Interviewer: The starting design is a 63-residue minibinder against a YdhG-like domain-containing protein from Flavobacteriia.

Target: MSTPIFPPNRPFTKKRCFEWRAFIRTQCPNAEEVISYGMPAFKETKVLVYYEAFKNHVGFYPTAAPIVRFEEELKASGLTFSKGAVQLPLTGVWPEALLIQMIAYRQEVAGVKVLRS

Starting binder: QEPLGPDGLTATEREKLSERATNLRKMRIVATRVKKNPPGGDEREMLATVFQDYVNVFNLVAQ

Here is the predicted structure of the unmutated complex.
């Protein structure tokens, strides 16, 4: 039996958090990863989003505004979400195009500028 | 078919309790820091949502 690709004893949620971090760093090249109030976050001038590892998902917390704006797309995507949180599943493919749009909207509302057309 | 350990728990059960304890520690850290330096604006909104999710996960596990 071959050795697993991933190190032993790492939770599935922690692996998914690393993938989330890589995704955000690609989409928000000016954002700094910080620990704010004991929580992992991405910051440009101000905290844009928080995220957290839970037992069965990675929690994504971009404020209510992007969730309200993209509510219909979120419903169509099948992601579980609430007023201020989206649950990113531990398996399968995330709706990356939607997540990119939500992050860009969060940046716009927060007043942080991205140098793009 | 994990064997029971000395405390009467399987390794899976001990891991589940450890995860619950980790979540409670995270809740305490967040709450303590918020009390000492109350956040404003969007950050307050995001942290309140996170805290509620910690509470919801805890309640489901505790039942």
């Amino acid at each position: 039996m071959s050795t697993p690709i991933f190190p032993p004893n790492r939770p599935f949620t922690k692996k998914r958090c690393f993938e989330w971090r890589a995704f955000i760093r690609t989409q928000c090249p000016n954002a700094e990863e910080v620990i704010s109030y004991g929580m992992p976050a991405f910051k440009e001038t101000k905290v844009l989003v928080y995220y957290e590892a839970f037992k069965n998902h990675v929690g994504f917390y971009p404020t209510a505004a992007p969730i309200v704006r993209f509510e219909e797309e979120l419903k169509a995507s099948g992601l579980t979400f609430s007023k201020g949180a989206v649950q990113l599943p531990l398996t399968g493919v995330w709706p990356e195009a939607l997540l990119i749009q939500m992050i860009a909207y969060r940046q716009e509302v927060a007043g942080v500028k991205v140098l793009r057309s | 078919q994990e064997p029971l350990g000395p405390d009467g728990l399987t390794a899976t059960e001990r891991e589940k309790l450890s995860e619950r304890a980790t979540n409670l520690r995270k809740m305490r850290i967040v709450a303590t820091r918020v009390k000492k330096n109350p956040p404003g604006g969007d950050e307050r909104e995001m942290l309140a949502t996170v805290f509620q999710d910690y509470v919801n996960v805890f309640n489901l596990v505790a039942q």

How does it sit?

Designer: Every structure and binding effect here is computed, not measured. The binder's first helix runs past target Lys55, Glu52, Met39 and Tyr37, and the following loop also meets that tyrosine. The second helix lays Met46, Leu47, Val50, Tyr54 and Val57 across a largely aromatic surface that includes target Tyr37, Tyr50, Tyr61 and Phe54.

Interviewer: Binder Asn23, in the first helix, has no steady target contact. Which direction does binding move with leucine in its place?

Designer: Upward, in the prediction, and this mutant becomes the current lead. Leu23 rests against target Phe54, probably covering a hydrophobic ring that the polar amide suits less well.

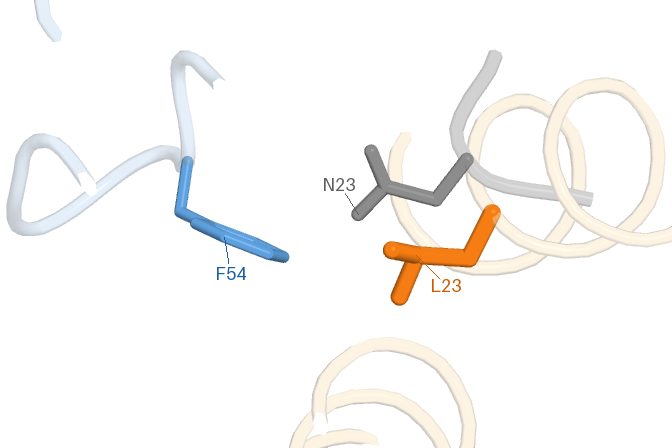
Leucine in place of Asn23 beside target Phe54, with the old side chain gray, the new one orange and the target blue. Only one of the repeated predictions is pictured each time, with dashes for its possible hydrogen bonds; the text counts only contacts that most of the models share.

Interviewer: Binder Lys26, a turn along, forms a salt bridge with target Glu52. What consequence does histidine in its place have?

Designer: Predicted binding becomes weaker, so lysine stays. Histidine touches target Phe6 instead. Shorter and mostly uncharged, it presumably cannot replace lysine as the glutamate's partner.

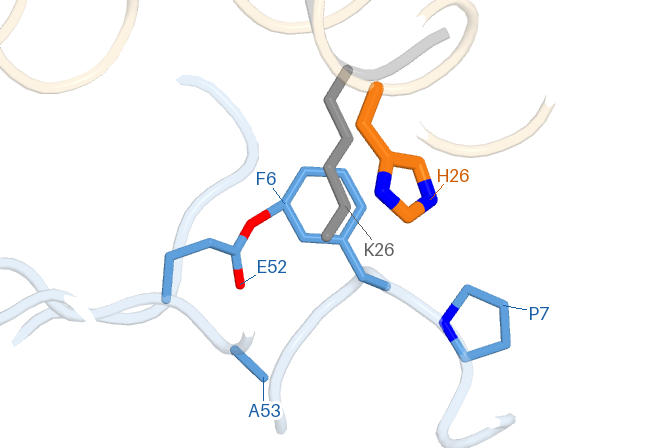
Histidine in place of Lys26, with target Phe6, Pro7, Glu52 and Ala53.

Interviewer: Binder Val34, late in the first helix, leans on target Tyr37. Does binding survive isoleucine in its place intact?

Designer: No, it weakens sharply in the model. Isoleucine finds no steady contact, the pose shifts, and binder Asn37 loses its backbone hydrogen bond to target Tyr37. There may be no room for the extra carbon.

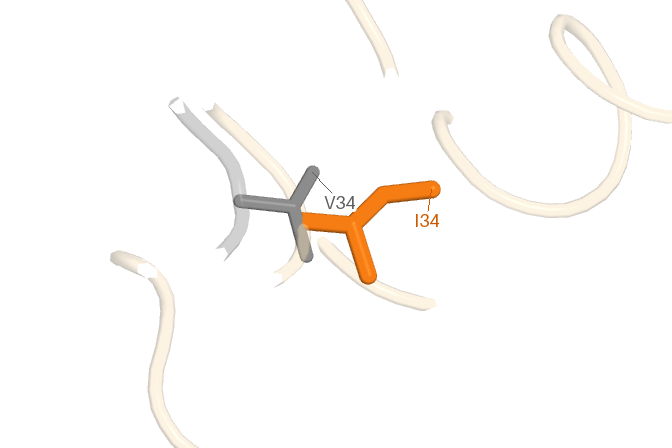
Isoleucine in place of Val34, with the old binder laid onto the new pose.

Interviewer: In the second helix, binder Glu45 touches target Thr63 and hydrogen-bonds to the backbone of target Ala64. Does serine in its place tend to improve or spoil binding?

Designer: It tends to spoil predicted binding. Serine seems too short to reach either partner, and binder Asp42 also loses touch with target Thr63.

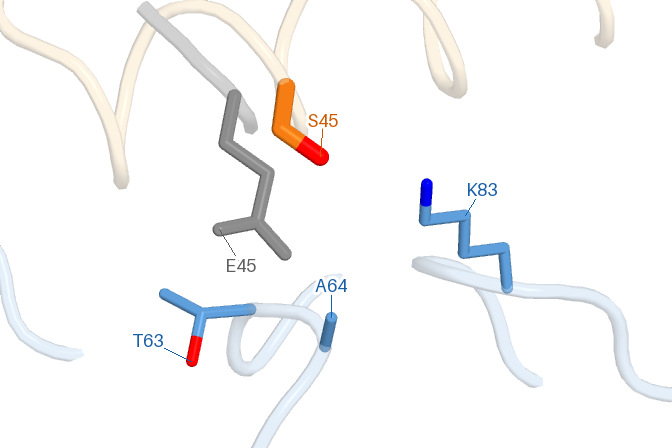
Serine in place of Glu45, with target Thr63, Ala64 and Lys83.

Interviewer: Binder Leu47, in the same helix, nestles among target Tyr37, Met39 and Tyr50. Does glutamine in its place enhance binding?

Designer: No, it greatly reduces expected binding. The mutant cannot be placed on the target with confidence, so there are no new contacts to read. Burying a polar amide in that hydrophobic patch is probably costly.

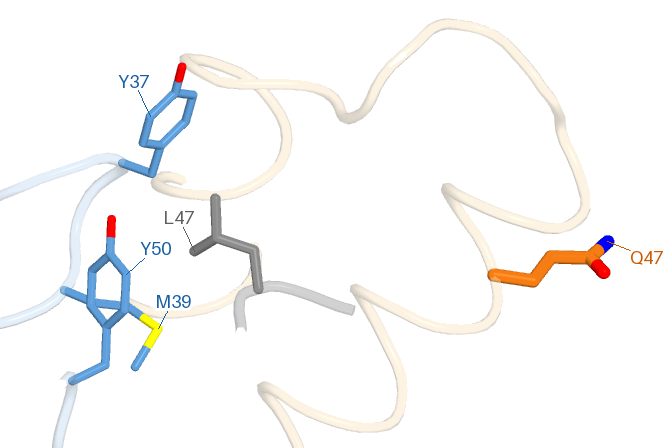
Glutamine in place of Leu47, laid onto the earlier pose, with target Tyr37, Met39 and Tyr50.

Interviewer: Binder Tyr54, further along, hydrogen-bonds to target Glu52 and lies against target Phe54. How do you rate tryptophan in its place?

Designer: Most likely neutral for predicted binding, so tyrosine stays. Tryptophan still touches both, reaches target Met39 and hydrogen-bonds to target Tyr61 instead. Gains and losses here and elsewhere appear to cancel.

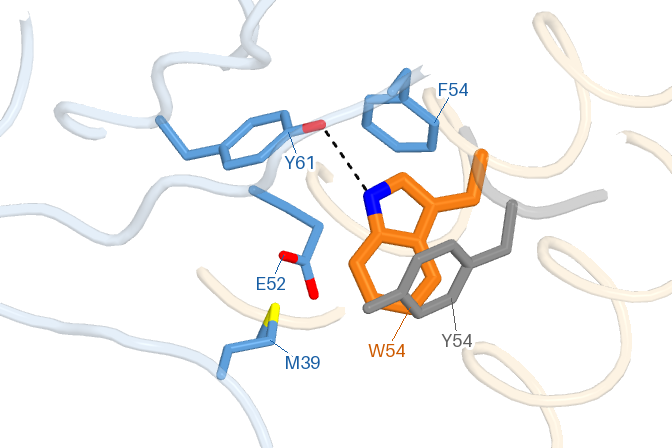
Tryptophan in place of Tyr54, with target Met39, Glu52, Phe54 and Tyr61.

Interviewer: Asn37, in the binder's loop, makes a backbone hydrogen bond to target Tyr37. Which way does binding move with threonine in its place?

Designer: Steeply downward, as modelled. Threonine holds no steady contact, and binder Val34 and Pro39 also let go of the tyrosine. A side chain branched so near the backbone may disfavor the loop shape that supports these contacts.

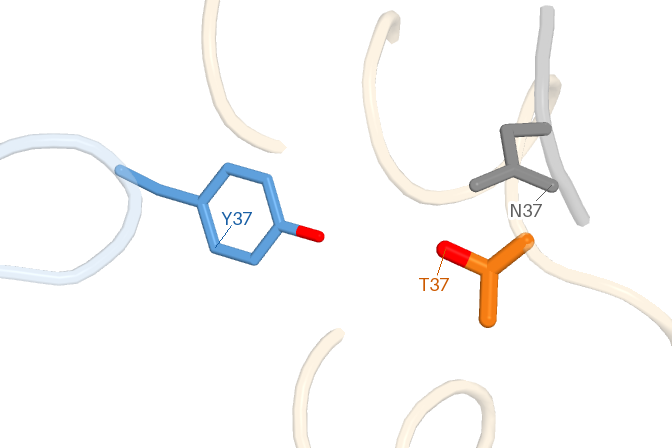
Threonine in place of Asn37 near target Tyr37, with the old binder laid onto the new pose.

Interviewer: Binder Thr49, in the second helix, sits against target Tyr61, Gly84 and Ala85. What follows from serine in its place?

Designer: Computed binding becomes stronger, and Ser49 joins Leu23 in the current lead. It hydrogen-bonds to target Ser82 and the backbone of target Gly84. Shedding the methyl group plausibly lets the hydroxyl settle against this loop, though contacts also change elsewhere.

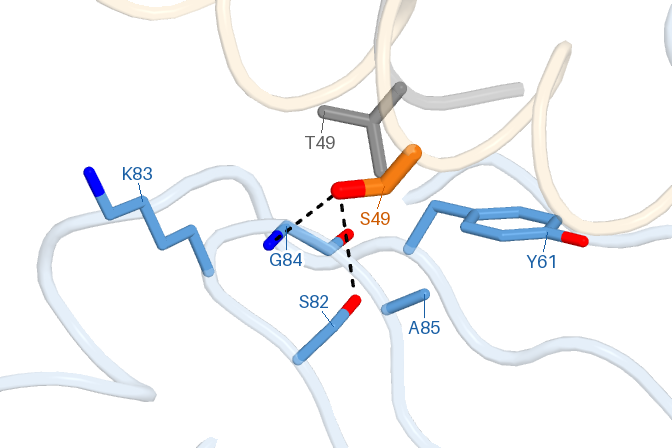
Serine in place of Thr49, with target Tyr61, Ser82, Gly84 and Ala85.

Interviewer: Binder Leu60, near that helix's end, touches target Lys55 and Asn56. Does binding survive methionine in its place?

Designer: Yes, intact by prediction, and leucine stays. Methionine touches the same residues, so another long hydrophobic side chain seems to serve equally well.

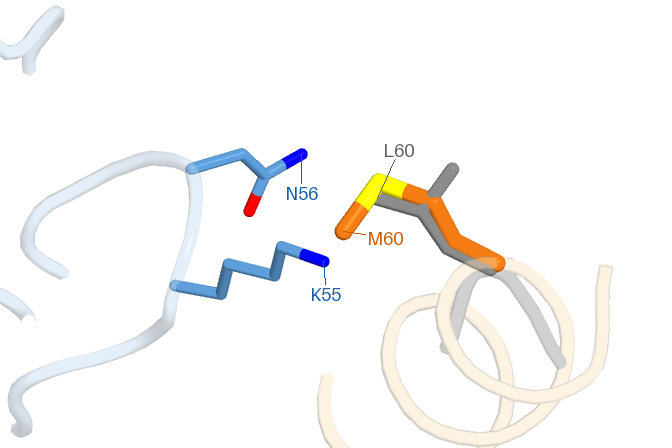
Methionine in place of Leu60, with target Lys55 and Asn56.

Interviewer: Could you tell me whether alanine in place of Leu60, beside those same target residues, improves or spoils binding?

Designer: It is predicted to spoil it badly. Alanine makes no lasting contact, and binder Ser49 loses its hydrogen bond to target Ser82. Together with the methionine result, this suggests that the helix end needs a side chain long enough to anchor it.

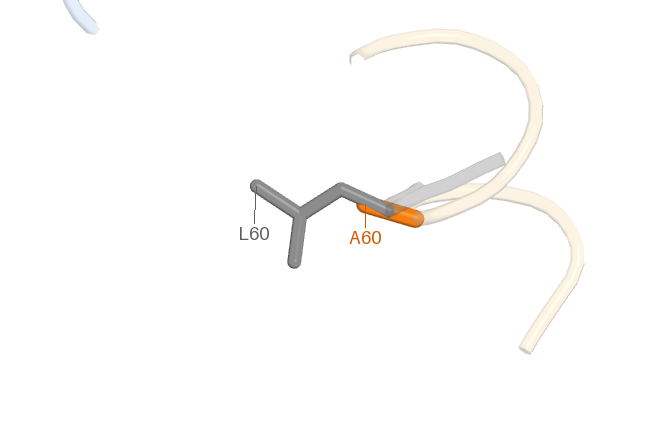
Alanine in place of Leu60, with the old binder laid onto the new pose.

Interviewer: Binder Leu47 now touches target Tyr37, while binder Val57, also in the second helix, meets target Phe54 and Lys55. Does a mutant with phenylalanine in place of Leu47 and glutamate in place of Val57 enhance binding?

Designer: No, modelled binding is essentially unaltered, and neither is kept. Phenylalanine contacts target Tyr37 and Tyr50. Glutamate retains valine's partners, adding a salt bridge to target Arg10 and a hydrogen bond to the backbone of target Lys55. Binder Leu23 leaves target Phe54, however, which may offset those gains.

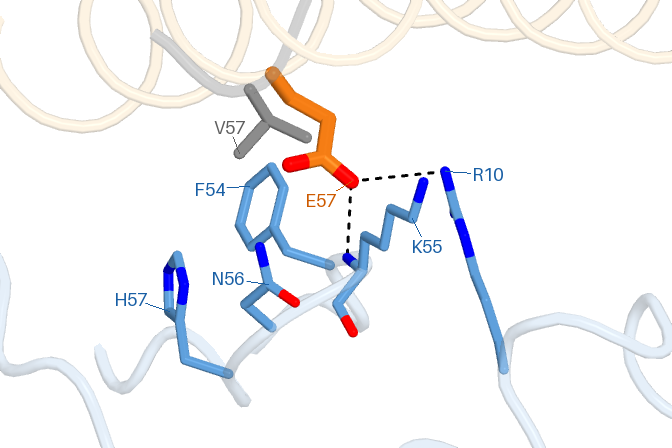
Glutamate in place of Val57, with target Arg10, Phe54 and Lys55.

Interviewer: Binder Glu15, early in the first helix, only grazes target Pro8 and Asn9. Rate tyrosine in its place.

Designer: Most likely neutral, going by the prediction, so glutamate stays. The ring lies against target Phe6 and Pro7, but this seemingly peripheral contact brings no net benefit.

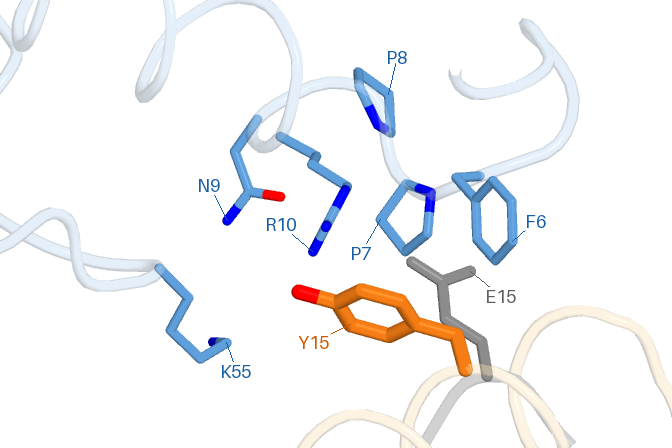
Tyrosine in place of Glu15, with target Phe6, Pro7, Pro8 and Asn9.

Interviewer: Binder Arg25, in that helix, just brushes target Ile5. Where does binding go with glutamate in its place?

Designer: Nowhere; computed binding stays flat, and arginine remains. Glutamate has no steady target contact. Tolerance of a charge reversal suggests that this position contributes little.

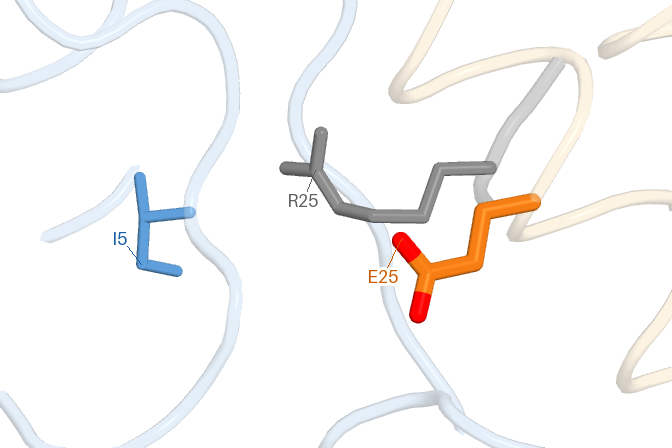
Glutamate in place of Arg25, with target Ile5.

Interviewer: Binder Ile29, in the first helix, skims target Gly38, and binder Val57 rests on target Phe54 and Lys55. What consequence do threonine in place of Ile29 and leucine in place of Val57 have?

Designer: Predicted binding becomes much weaker. Threonine hardly meets the target, while leucine keeps target Phe54 but not Lys55. Binder Leu23 loses that phenylalanine, perhaps through crowding, although neither substitution can be blamed alone.

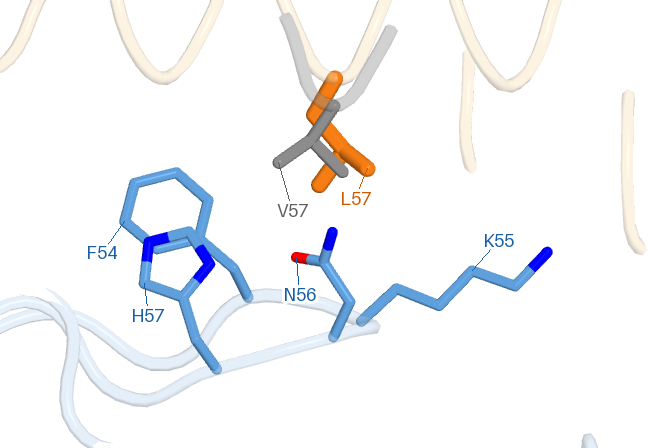
Leucine in place of Val57, with target Phe54, Lys55, Asn56 and His57.

Interviewer: In the binder's first helix, Val30 scarcely reaches target Tyr37 and Arg33 lies against it. Does binding survive leucine in place of Val30 together with glutamate in place of Arg33?

Designer: Yes, and it is predicted to improve, so both enter the current lead. Both new side chains contact the tyrosine. Leucine's longer reach may cover the ring better, but its effect cannot be separated from the charge reversal.

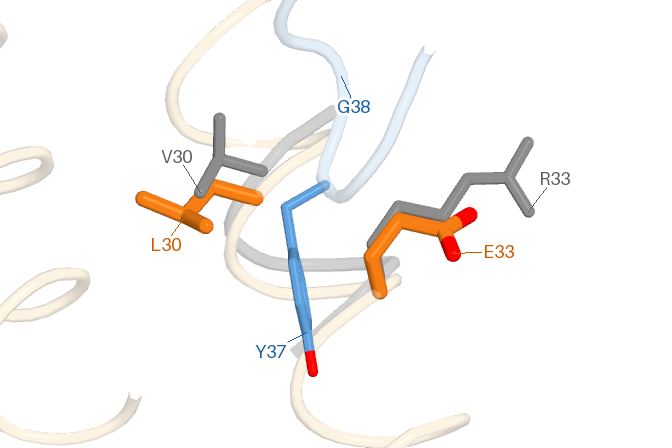
Leucine in place of Val30 and glutamate in place of Arg33, with target Tyr37 and Gly38.

Interviewer: Binder Leu47 still leans on target Tyr37. Does valine in its place tend to help or hurt binding?

Designer: It seems to do neither in the model, so leucine stays. Valine keeps that contact. With phenylalanine tolerated in a paired substitution and glutamine disfavored, hydrophobic character appears to matter more than size.

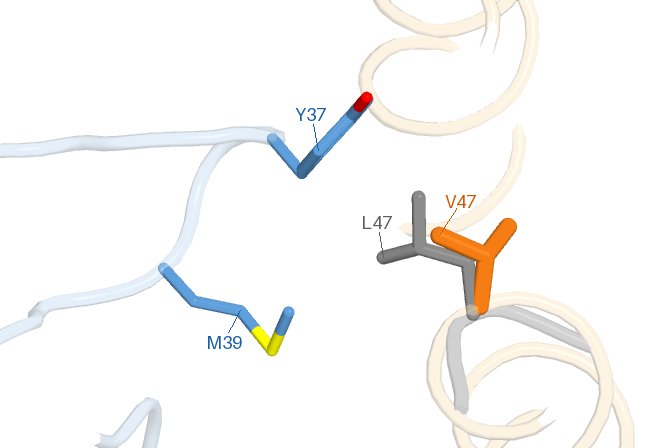
Valine in place of Leu47, with target Tyr37 and Met39.

Interviewer: In the binder's first helix, Thr22 has no steady partner and Glu33 touches target Tyr37. Do glutamate in place of Thr22 and glutamine in place of Glu33 enhance binding?

Designer: No, they greatly reduce predicted binding. Glu22 finds no partner and Gln33 still meets the tyrosine, but binder Leu30, Val34 and Asn37 lose it while binder Glu43 and Met46 pick it up. That rearrangement may be the cost, though the contacts do not reveal which substitution causes it.

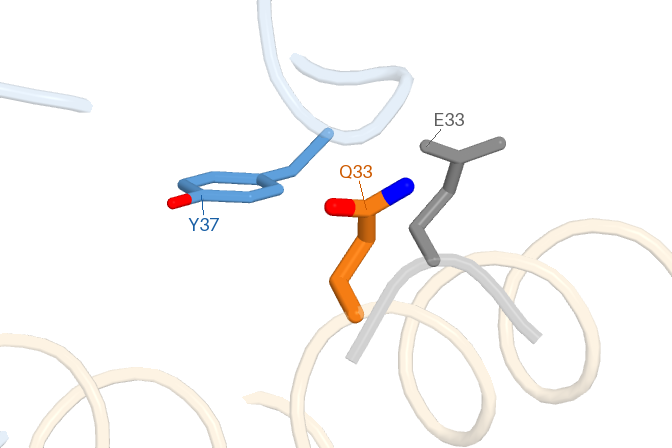
Glutamine in place of Glu33 near target Tyr37, with the old binder laid onto the new pose.

Interviewer: Binder Asn37 has its backbone hydrogen bond to target Tyr37, and binder Glu43, in the second helix, hydrogen-bonds to target Tyr50. How do you rate histidine in place of Asn37 with arginine in place of Glu43?

Designer: Most likely harmful to predicted binding. Each still hydrogen-bonds to its tyrosine, but arginine also touches target Tyr37 and approaches target Arg106, while binder Leu30 and Val34 lose target Tyr37. Charge repulsion or an altered loop could each contribute.

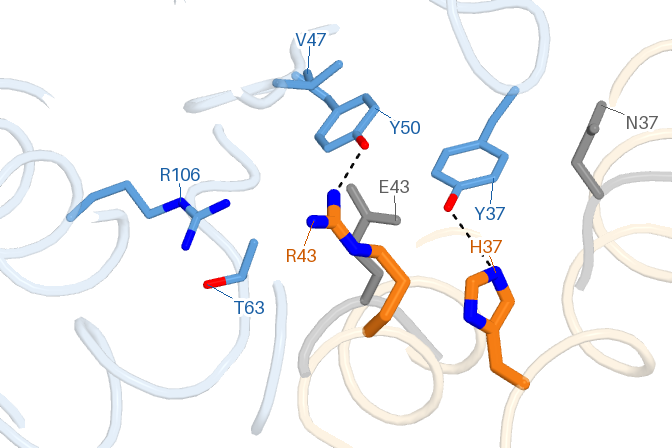
Histidine in place of Asn37 and arginine in place of Glu43, with target Tyr37, Tyr50 and Arg106.

Interviewer: Which design comes out best overall?

Designer: The one carrying Leu23, Leu30, Glu33 and Ser49. Its predicted binding is far better than the starting design's, and its interface is modelled with confidence.

Final binder: QEPLGPDGLTATEREKLSERATLLRKMRILATEVKKNPPGGDEREMLASVFQDYVNVFNLVAQ

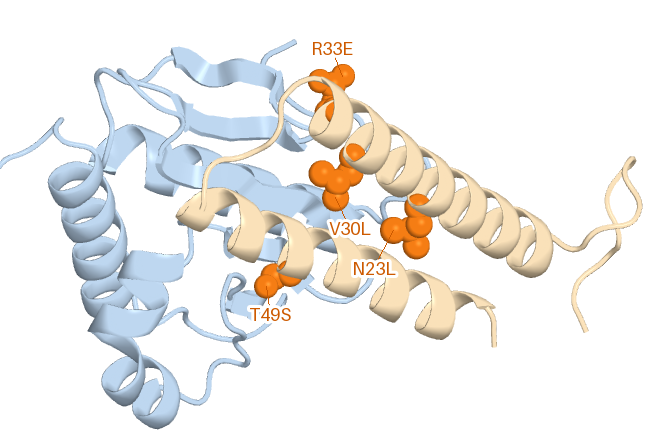
The final complex, with the target pale blue, the binder pale orange and the substituted side chains as orange spheres.

Interviewer: What does this target want from a binder?

Designer: The predictions favor hydrophobic cover for its aromatic rings. Binder Leu23, Tyr54 and Val57 gather around target Phe54, and binder Met46 and Val50 cover target Tyr61. Binder Leu30, Val34 and a hydrophobic residue at 47 meet target Tyr37, joined by binder Glu33 and the backbone of Asn37. Binder position 60 does best with a long nonpolar side chain.

Among polar contacts, they favor binder Lys26 opposite target Glu52, a small hydroxyl at binder position 49 for target Ser82 and Gly84, and glutamate over serine at binder position 45. Binder Glu43 and Asp53 hydrogen-bond to target Tyr50 and Tyr61 respectively, though neither is tested alone.

On the binder, the predictions argue against histidine at 26, isoleucine at 34, threonine at 37, glutamine at 47 and alanine at 60. More broadly, they favor leaving the first helix and loop seated on target Tyr37, since several of the largest predicted losses accompany a disturbance there.